The target is the tRNA threonylcarbamoyladenosine biosynthesis protein TsaE, from the Bacteroidota/Chlorobiota group.

Target sequence: MTSLRSHSAEETMRFGNTFALSLKRGDVVAFIGELGSGKTHFISGVCAGLGAHGHISSPTFTIINEYPADGFSVVHIDLYRIVSRADFAELGIGEYFNDRSICLIEWGERIIDYLPDEYVKVKLTYGAEDSERLITIDQVLRESKKASGVVA

Starting binder: SKEKEKIIEKIIKIAKKIKKLLKKRGKPSSKDTLLPFAIYRNMKARHFSRLDKIIEFAEELKKEYEEEGNDEIAEAAKELIKLLEELIKEEQ

The predicted pose of the binder on its target:
Amino acid sequence: MTSLRSHSAEETMRFGNTFALSLKRGDVVAFIGELGSGKTHFISGVCAGLGAHGHISSPTFTIINEYPADGFSVVHIDLYRIVSRADFAELGIGEYFNDRSICLIEWGERIIDYLPDEYVKVKLTYGAEDSERLITIDQVLRESKKASGVVA
Amino acid sequence: SKEKEKIIEKIIKIAKKIKKLLKKRGKPSSKDTLLPFAIYRNMKARHFSRLDKIIEFAEELKKEYEEEGNDEIAEAAKELIKLLEELIKEEQ
């Protein structure tokens, strides 16, 4: 587990940029946090760190935005408006969990059951000060899968 | 190869040391904690396409702690850089 304390939107973006060094094709990152907690700022930094081309903005309306990078795609998914299992199936989100993409999912807790066995969880919460954010980063490996805990 | 795996094991060990030293210093919530996280994930995955950028990060960390007078973190970062450079040579 990695813990970060951010004091501004700009610092949150810089953390995302640095965090991108830990990502590779096939990674899925689930972002958890309340509205305004900095998920999109962090993701903007990640996209920059991965070399994604285009104007990065939250896909709250379009649900899925795909940005080309060098040799892979960065897929930014925002599940804020999606509340039913039927909606998730209709979107075909699982098709993006492949070795050609890095998926960045806002409100990712809404599809935990559909996430791959290994994913990264980024949780953002408000800190004590108005501009302060507390960020935790965890590698998740699902217990029911045969690869769980084997590397240790 | 056996040589590469030994280097990877040493890199993971030094990354864990850096994480421990950062915690001891009272900076567990700083950007610097992302370096051992990135190292661990890249080494575990045998993903080496970003070693040059990881070395740049380690150089920044080394410089920061040299300026603060913390020889332990700076020396650990120096050793990490050496090992990462060795790993790059093994990949060529």

All structures and effects on binding described here are computer predictions, not measurements.

Q: What happens when the binder takes the swaps L34G, R41F and A45S, all in helix 2?

A: The model finds it far less likely to bind, and cannot place it reliably. Originally L34 rests on the target's L4, T18 and F19, R41 forms a salt bridge with target D27, and A45 touches target K24. Losing both a hydrophobic anchor and a charge pair probably costs too much.

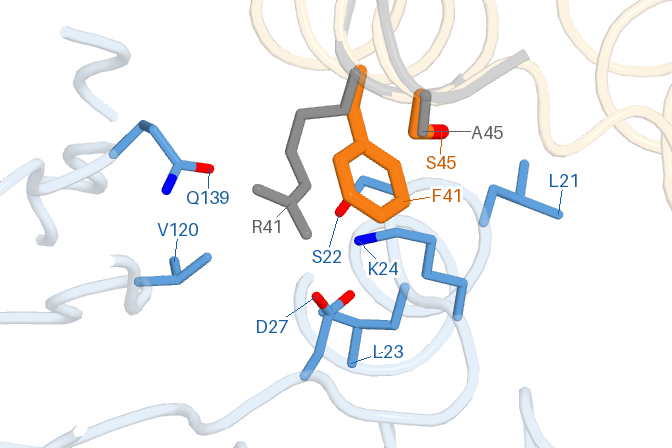
R41F and A45S, laid onto the earlier pose near target S22, K24 and D27, with old side chains gray, new ones orange and target residues blue. Each close-up shows one of several predicted models, with close polar atoms joined by dashes; the text follows the consensus of the predictions, so the two can differ.

Q: What about Y40E, K44R and R50H?

A: Binding becomes more likely, by the model, and this is now the best design so far. Positions 40 and 44 make no steady target contact before or after. In the binder's loop, H50 does what arginine did, lying against target L21 and hydrogen-bonding to the L23 backbone. The contacts do not explain the gain.

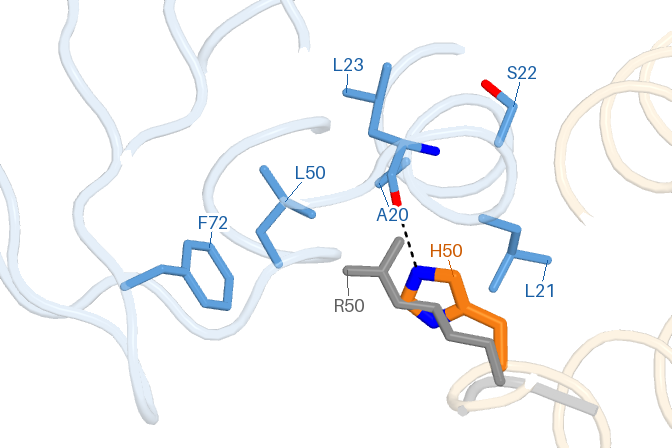
R50H beside target A20, L21 and L23.

Q: With those swaps carried forward, what do K27T and D52P do?

A: The modelled chance of binding stays about the same, so neither is kept. These binder positions, in a loop and in helix 3, have no lasting contact with the target in either form.

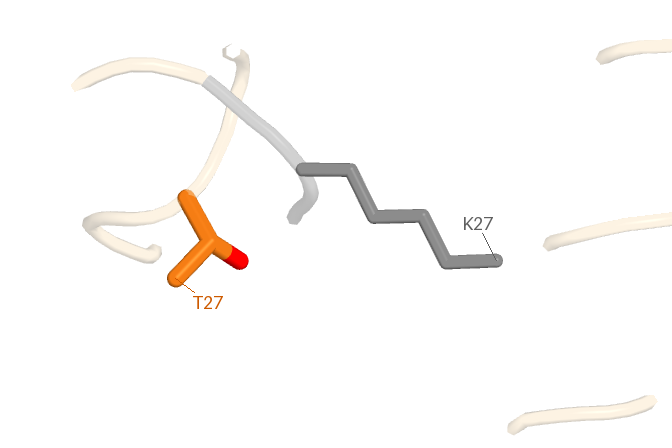
K27T, with no target residue close enough to draw.

Q: How does the best design so far respond to R41L and R44M?

A: It is far less likely to bind, by the model. R41 pairs with target D27 and hydrogen-bonds to Q139 and the S22 backbone. Leucine can do none of this and settles on target F19 and I137, while M44 reaches Q139. The pose shifts, breaking the backbone hydrogen bond between binder S29 and target R5.

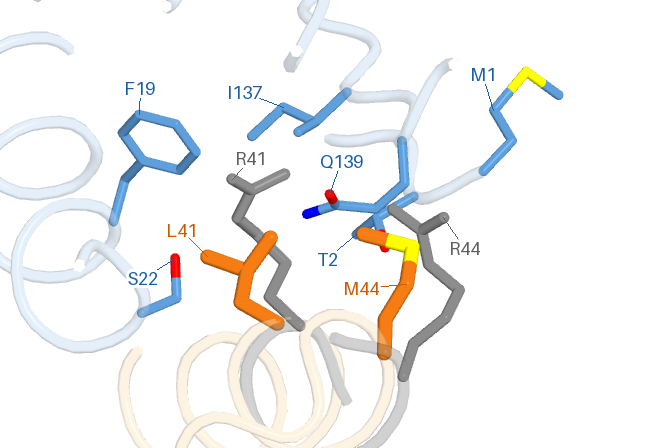
R41L and R44M near target F19, I137 and Q139, with the old binder laid onto the new pose.

Q: And to K31E, R41W and A45H?

A: Predicted binding becomes far less likely. New contacts do form: E31 pairs with target R14, W41 hydrogen-bonds to D27, and H45 leaves K24 for E118. They apparently cannot replace R41's salt bridge and the lost hydrogen bonds from binder S29 and N42 to the target's R5 and L21 backbones.

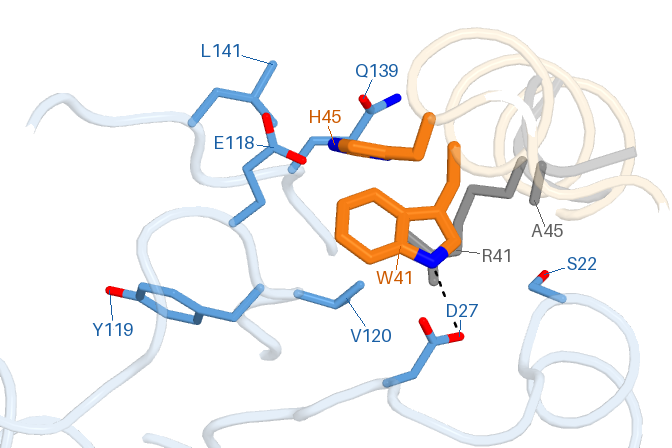
R41W and A45H near target D27, E118 and Q139.

Q: What comes of F37E with R44K?

A: The model rates this binder far less likely to bind and finds no dependable pose. F37, in helix 2, covers target F19, S22 and I137, a largely hydrophobic patch where a charge would probably be costly to bury. R44 has no steady contact to lose.

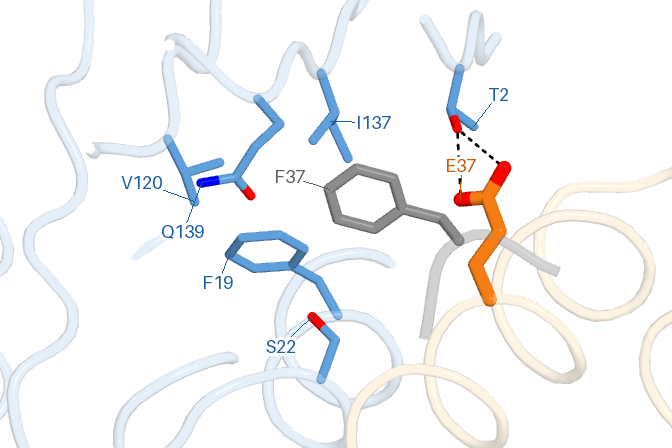
F37E near target F19, S22 and I137.

Q: How do K31Q and L34F fare in helix 2?

A: They leave the design far less likely to bind, by the model. Q31 stays on target F15 and adds a hydrogen bond to T18, while F34 keeps leucine's partners and reaches I137. Yet binder S29 loses its bond to target R5, perhaps because the bulkier ring displaces the neighbouring loop.

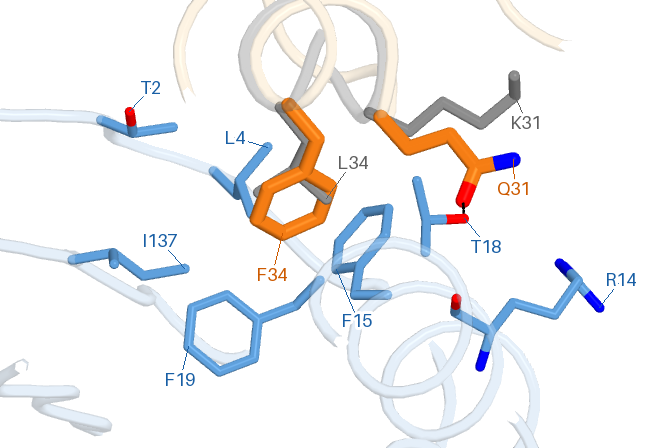
L34F and K31Q among target L4, F15, T18 and F19.

Q: What follows from L34A, R41H and K53Q?

A: Binding is far less likely in the model, which cannot settle on a pose. Alanine is probably too short to fill L34's place, and histidine lacks R41's reach and reliable charge. The swap in helix 3 also alters a contact with target L21, so the blame cannot be divided.

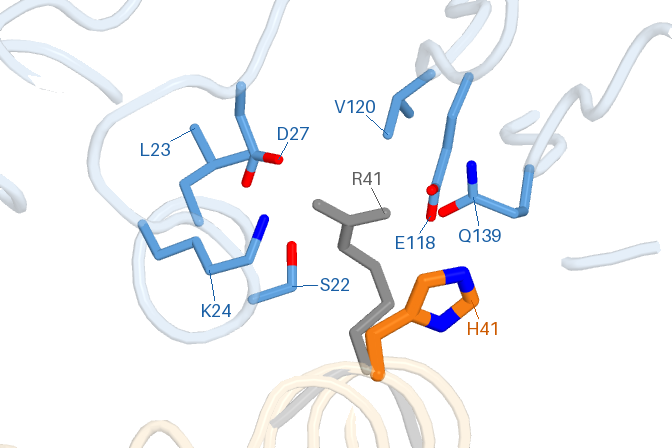
R41H, laid onto the earlier pose near target S22, D27 and Q139.

Q: What is the effect of L34M and R44K?

A: The model judges the design less likely to bind. M34 touches the same target residues as leucine (L4, F15, T18 and F19), and position 44 still has no steady partner. Binder S29 again loses its bond to target R5, suggesting that shape matters at 34 as well as hydrophobicity.

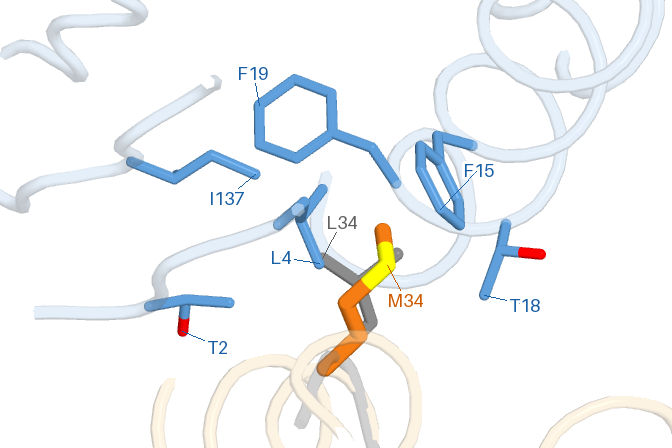
L34M beside target L4, F15, T18 and F19.

Q: What do the loop swaps P28M and H50Y bring?

A: They make binding less likely, by the model. M28 gains a backbone hydrogen bond with target S3, which proline only grazed. Y50 stays on target L21 but drops the bond to the L23 backbone that both arginine and histidine make, and that loss may outweigh the gain.

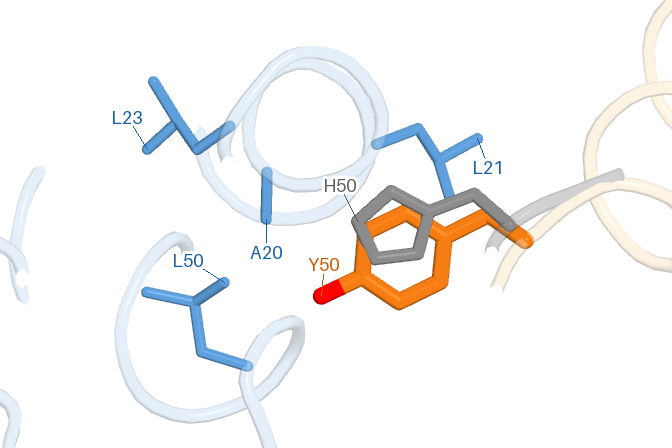
H50Y beside target L21 and L23.

Q: Where does a step with F37Y and R44L lead?

A: It gives a design predicted to be far less likely to bind. Y37 keeps phenylalanine's partners, target F19, S22 and I137, and L44 has no steady contact, so the contacts offer no explanation. Burying tyrosine's hydroxyl is one possible cost.

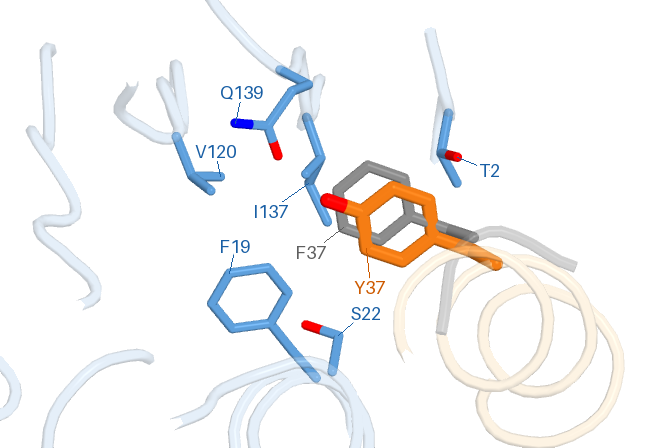
F37Y near target F19, S22 and I137.

Q: What about T33A and A38I in helix 2?

A: By the model, the binder is more likely to bind, and it becomes the best design so far. Position 33 only brushes the target's first strand either way. I38 keeps alanine's contacts with target L21 and S22 and extends to T18, while binder R41 also settles against S22. Fuller packing along this target helix plausibly helps, though neither swap is tested alone.

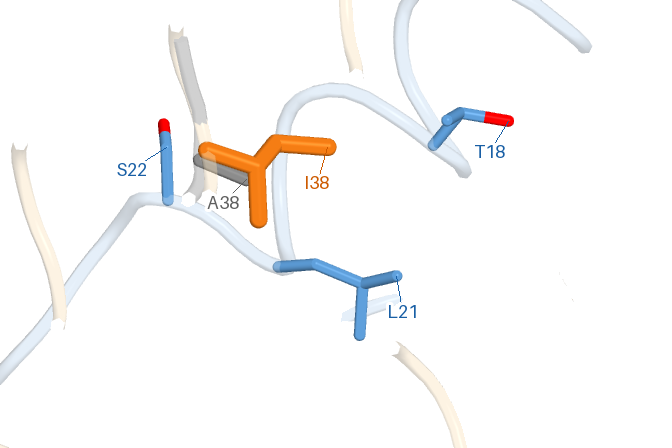
A38I against target T18, L21 and S22.

Q: Building on that design, what do P28N and R41K do?

A: The predicted likelihood of binding hardly moves, and the swaps are dropped. N28 grazes target S3 as proline does. K41 loses the hydrogen bond to target Q139 but keeps the D27 salt bridge and the bond to the S22 backbone, suggesting that a long, positive side chain is what counts.

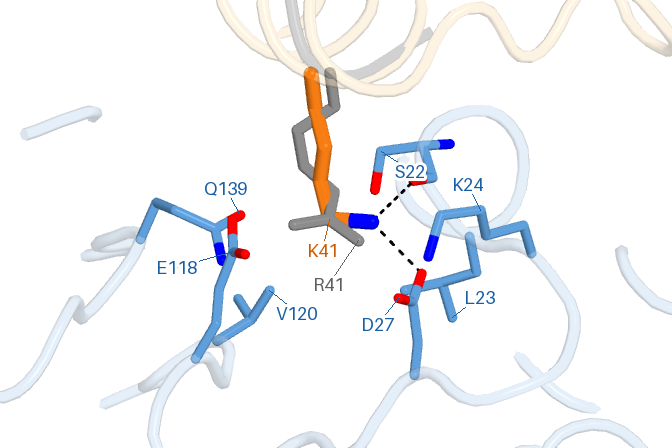
R41K near target S22, D27 and Q139.

Q: How do S29A and A45M compare?

A: The model finds binding about as likely as before, so the best design so far stands. A29 still touches target L4 and bonds to R5, since that bond uses the backbone and needs no serine hydroxyl. M45 rests on target K24 as alanine does.

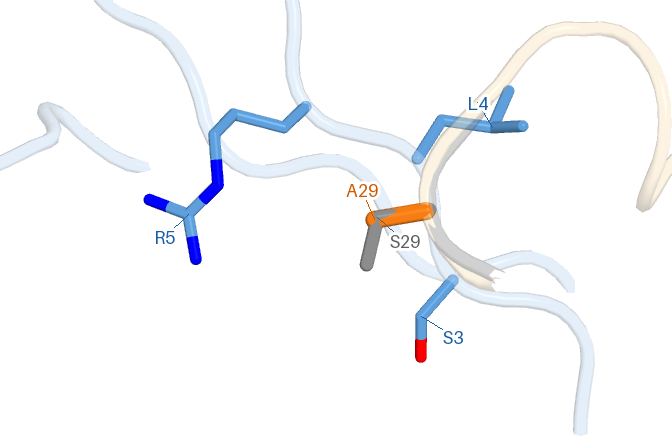
S29A beside target S3, L4 and R5.

Q: What happens with K31E, F37L and R41P?

A: The modelled chance of binding falls a long way. E31 pairs with target R14, but L37 loses F19 and S22, touching T2 and I137. P41 gives up all of arginine's polar bonds and may distort helix 2. Binder H50 also loses its bond to the target's L23 backbone.

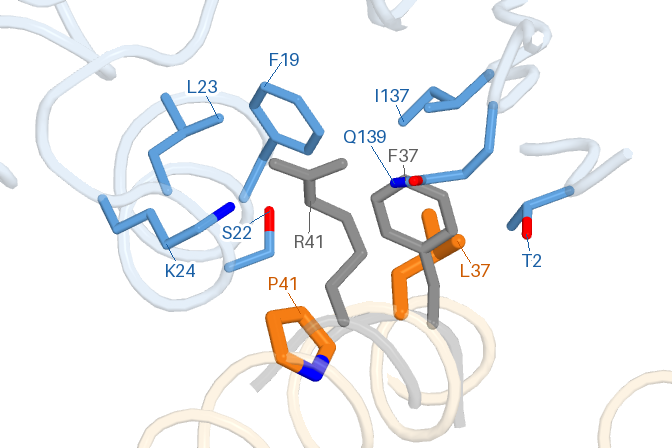
F37L and R41P near target F19, S22 and I137.

Q: And with S30D, F37Y and N42P?

A: This binder is far less likely to bind, by the model. Loop position 30 only skims the target either way, and Y37 keeps the same partners. P42 touches target S22 but loses asparagine's hydrogen bond to the L21 backbone. A proline within helix 2 and a buried hydroxyl could both contribute.

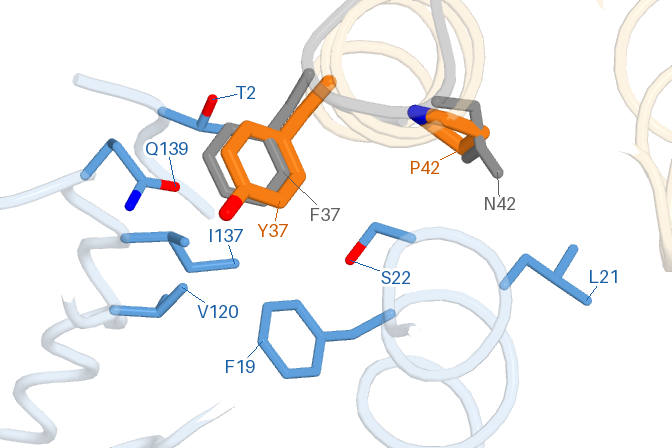
F37Y and N42P near target F19, L21 and S22.

Q: What results from S29W and L34E?

A: Binding is predicted to be less likely. W29 spreads over target S3, L4 and R5, but the backbone bond to R5 disappears. E34 hydrogen-bonds to the target's F19 backbone instead of packing against that residue, and brings a charge beside L4 and F15, probably a poor match.

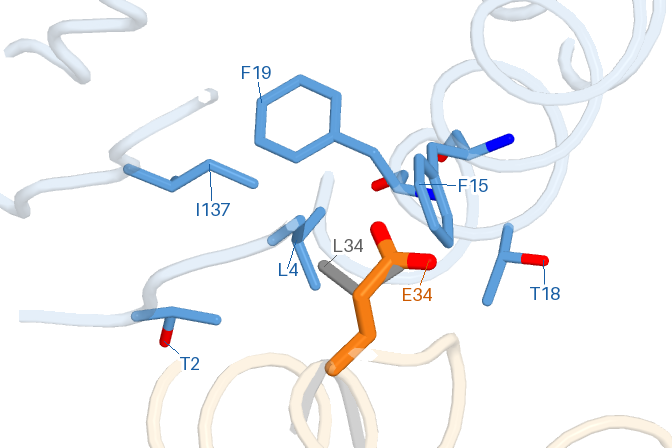
L34E among target L4, F15 and F19.

Q: How do K19W, R41V and F57T turn out?

A: The model makes the design far less likely to bind. Binder position 19, in helix 1, only grazes target M1 either way. V41 touches target S22 without any polar bonds, and T57 in helix 3 loses phenylalanine's contact with T18. The S29 bond to target R5 goes too, so several losses probably add up.

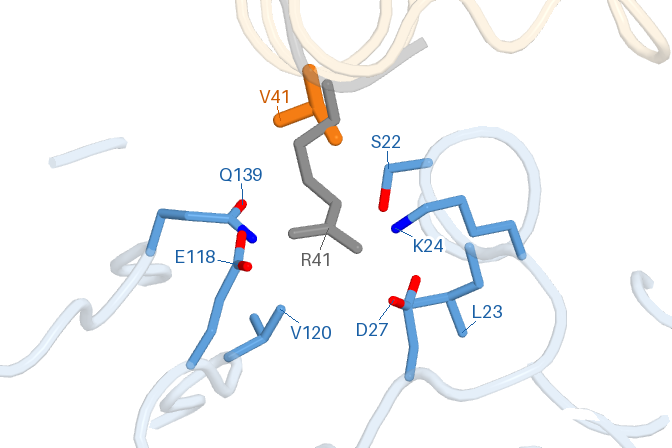
R41V near target S22, D27 and Q139.

The best design overall carries Y40E, K44R, R50H, T33A and A38I. By the model, it is far more likely to bind than the starting binder, and its interface is confidently predicted.

Final binder: SKEKEKIIEKIIKIAKKIKKLLKKRGKPSSKDALLPFIIERNMRARHFSHLDKIIEFAEELKKEYEEEGNDEIAEAAKELIKLLEELIKEEQ

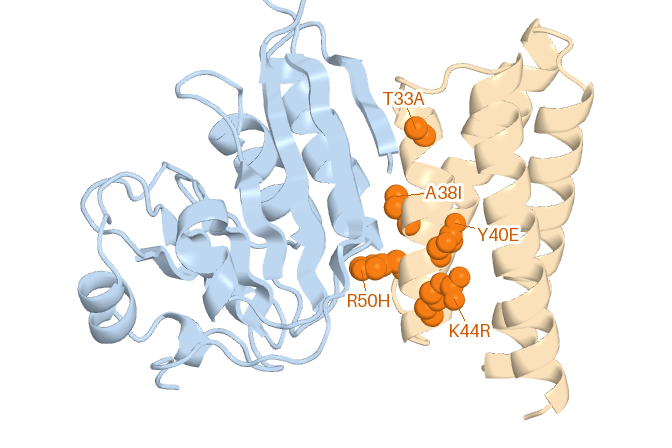
The final complex, with the target pale blue, the binder pale orange and side chains changed from the start as orange spheres.

Q: What does this target want from a binder?

A: The predictions favor a hydrophobic face on helix 2: leucine at 34 against target L4, F15, T18 and F19, phenylalanine at 37 against F19, S22 and I137, and isoleucine at 38 against T18, L21 and S22. Beside that face, they favor arginine or lysine at 41 to pair with target D27.

Around this core, the favored designs keep hydrogen bonds to the target's backbone: from a small residue at 29 to R5, from N42 to L21, and from H50 to L23. Binder F57 adds packing on target T18.

Although swaps are always tested in groups, the predictions argue against removing the positive charge at 41, changing the size or polarity of 34 and 37, or putting proline at 41 or 42. Extra contacts are also a poor bargain, in the model, when they come at the expense of the backbone bond to target R5.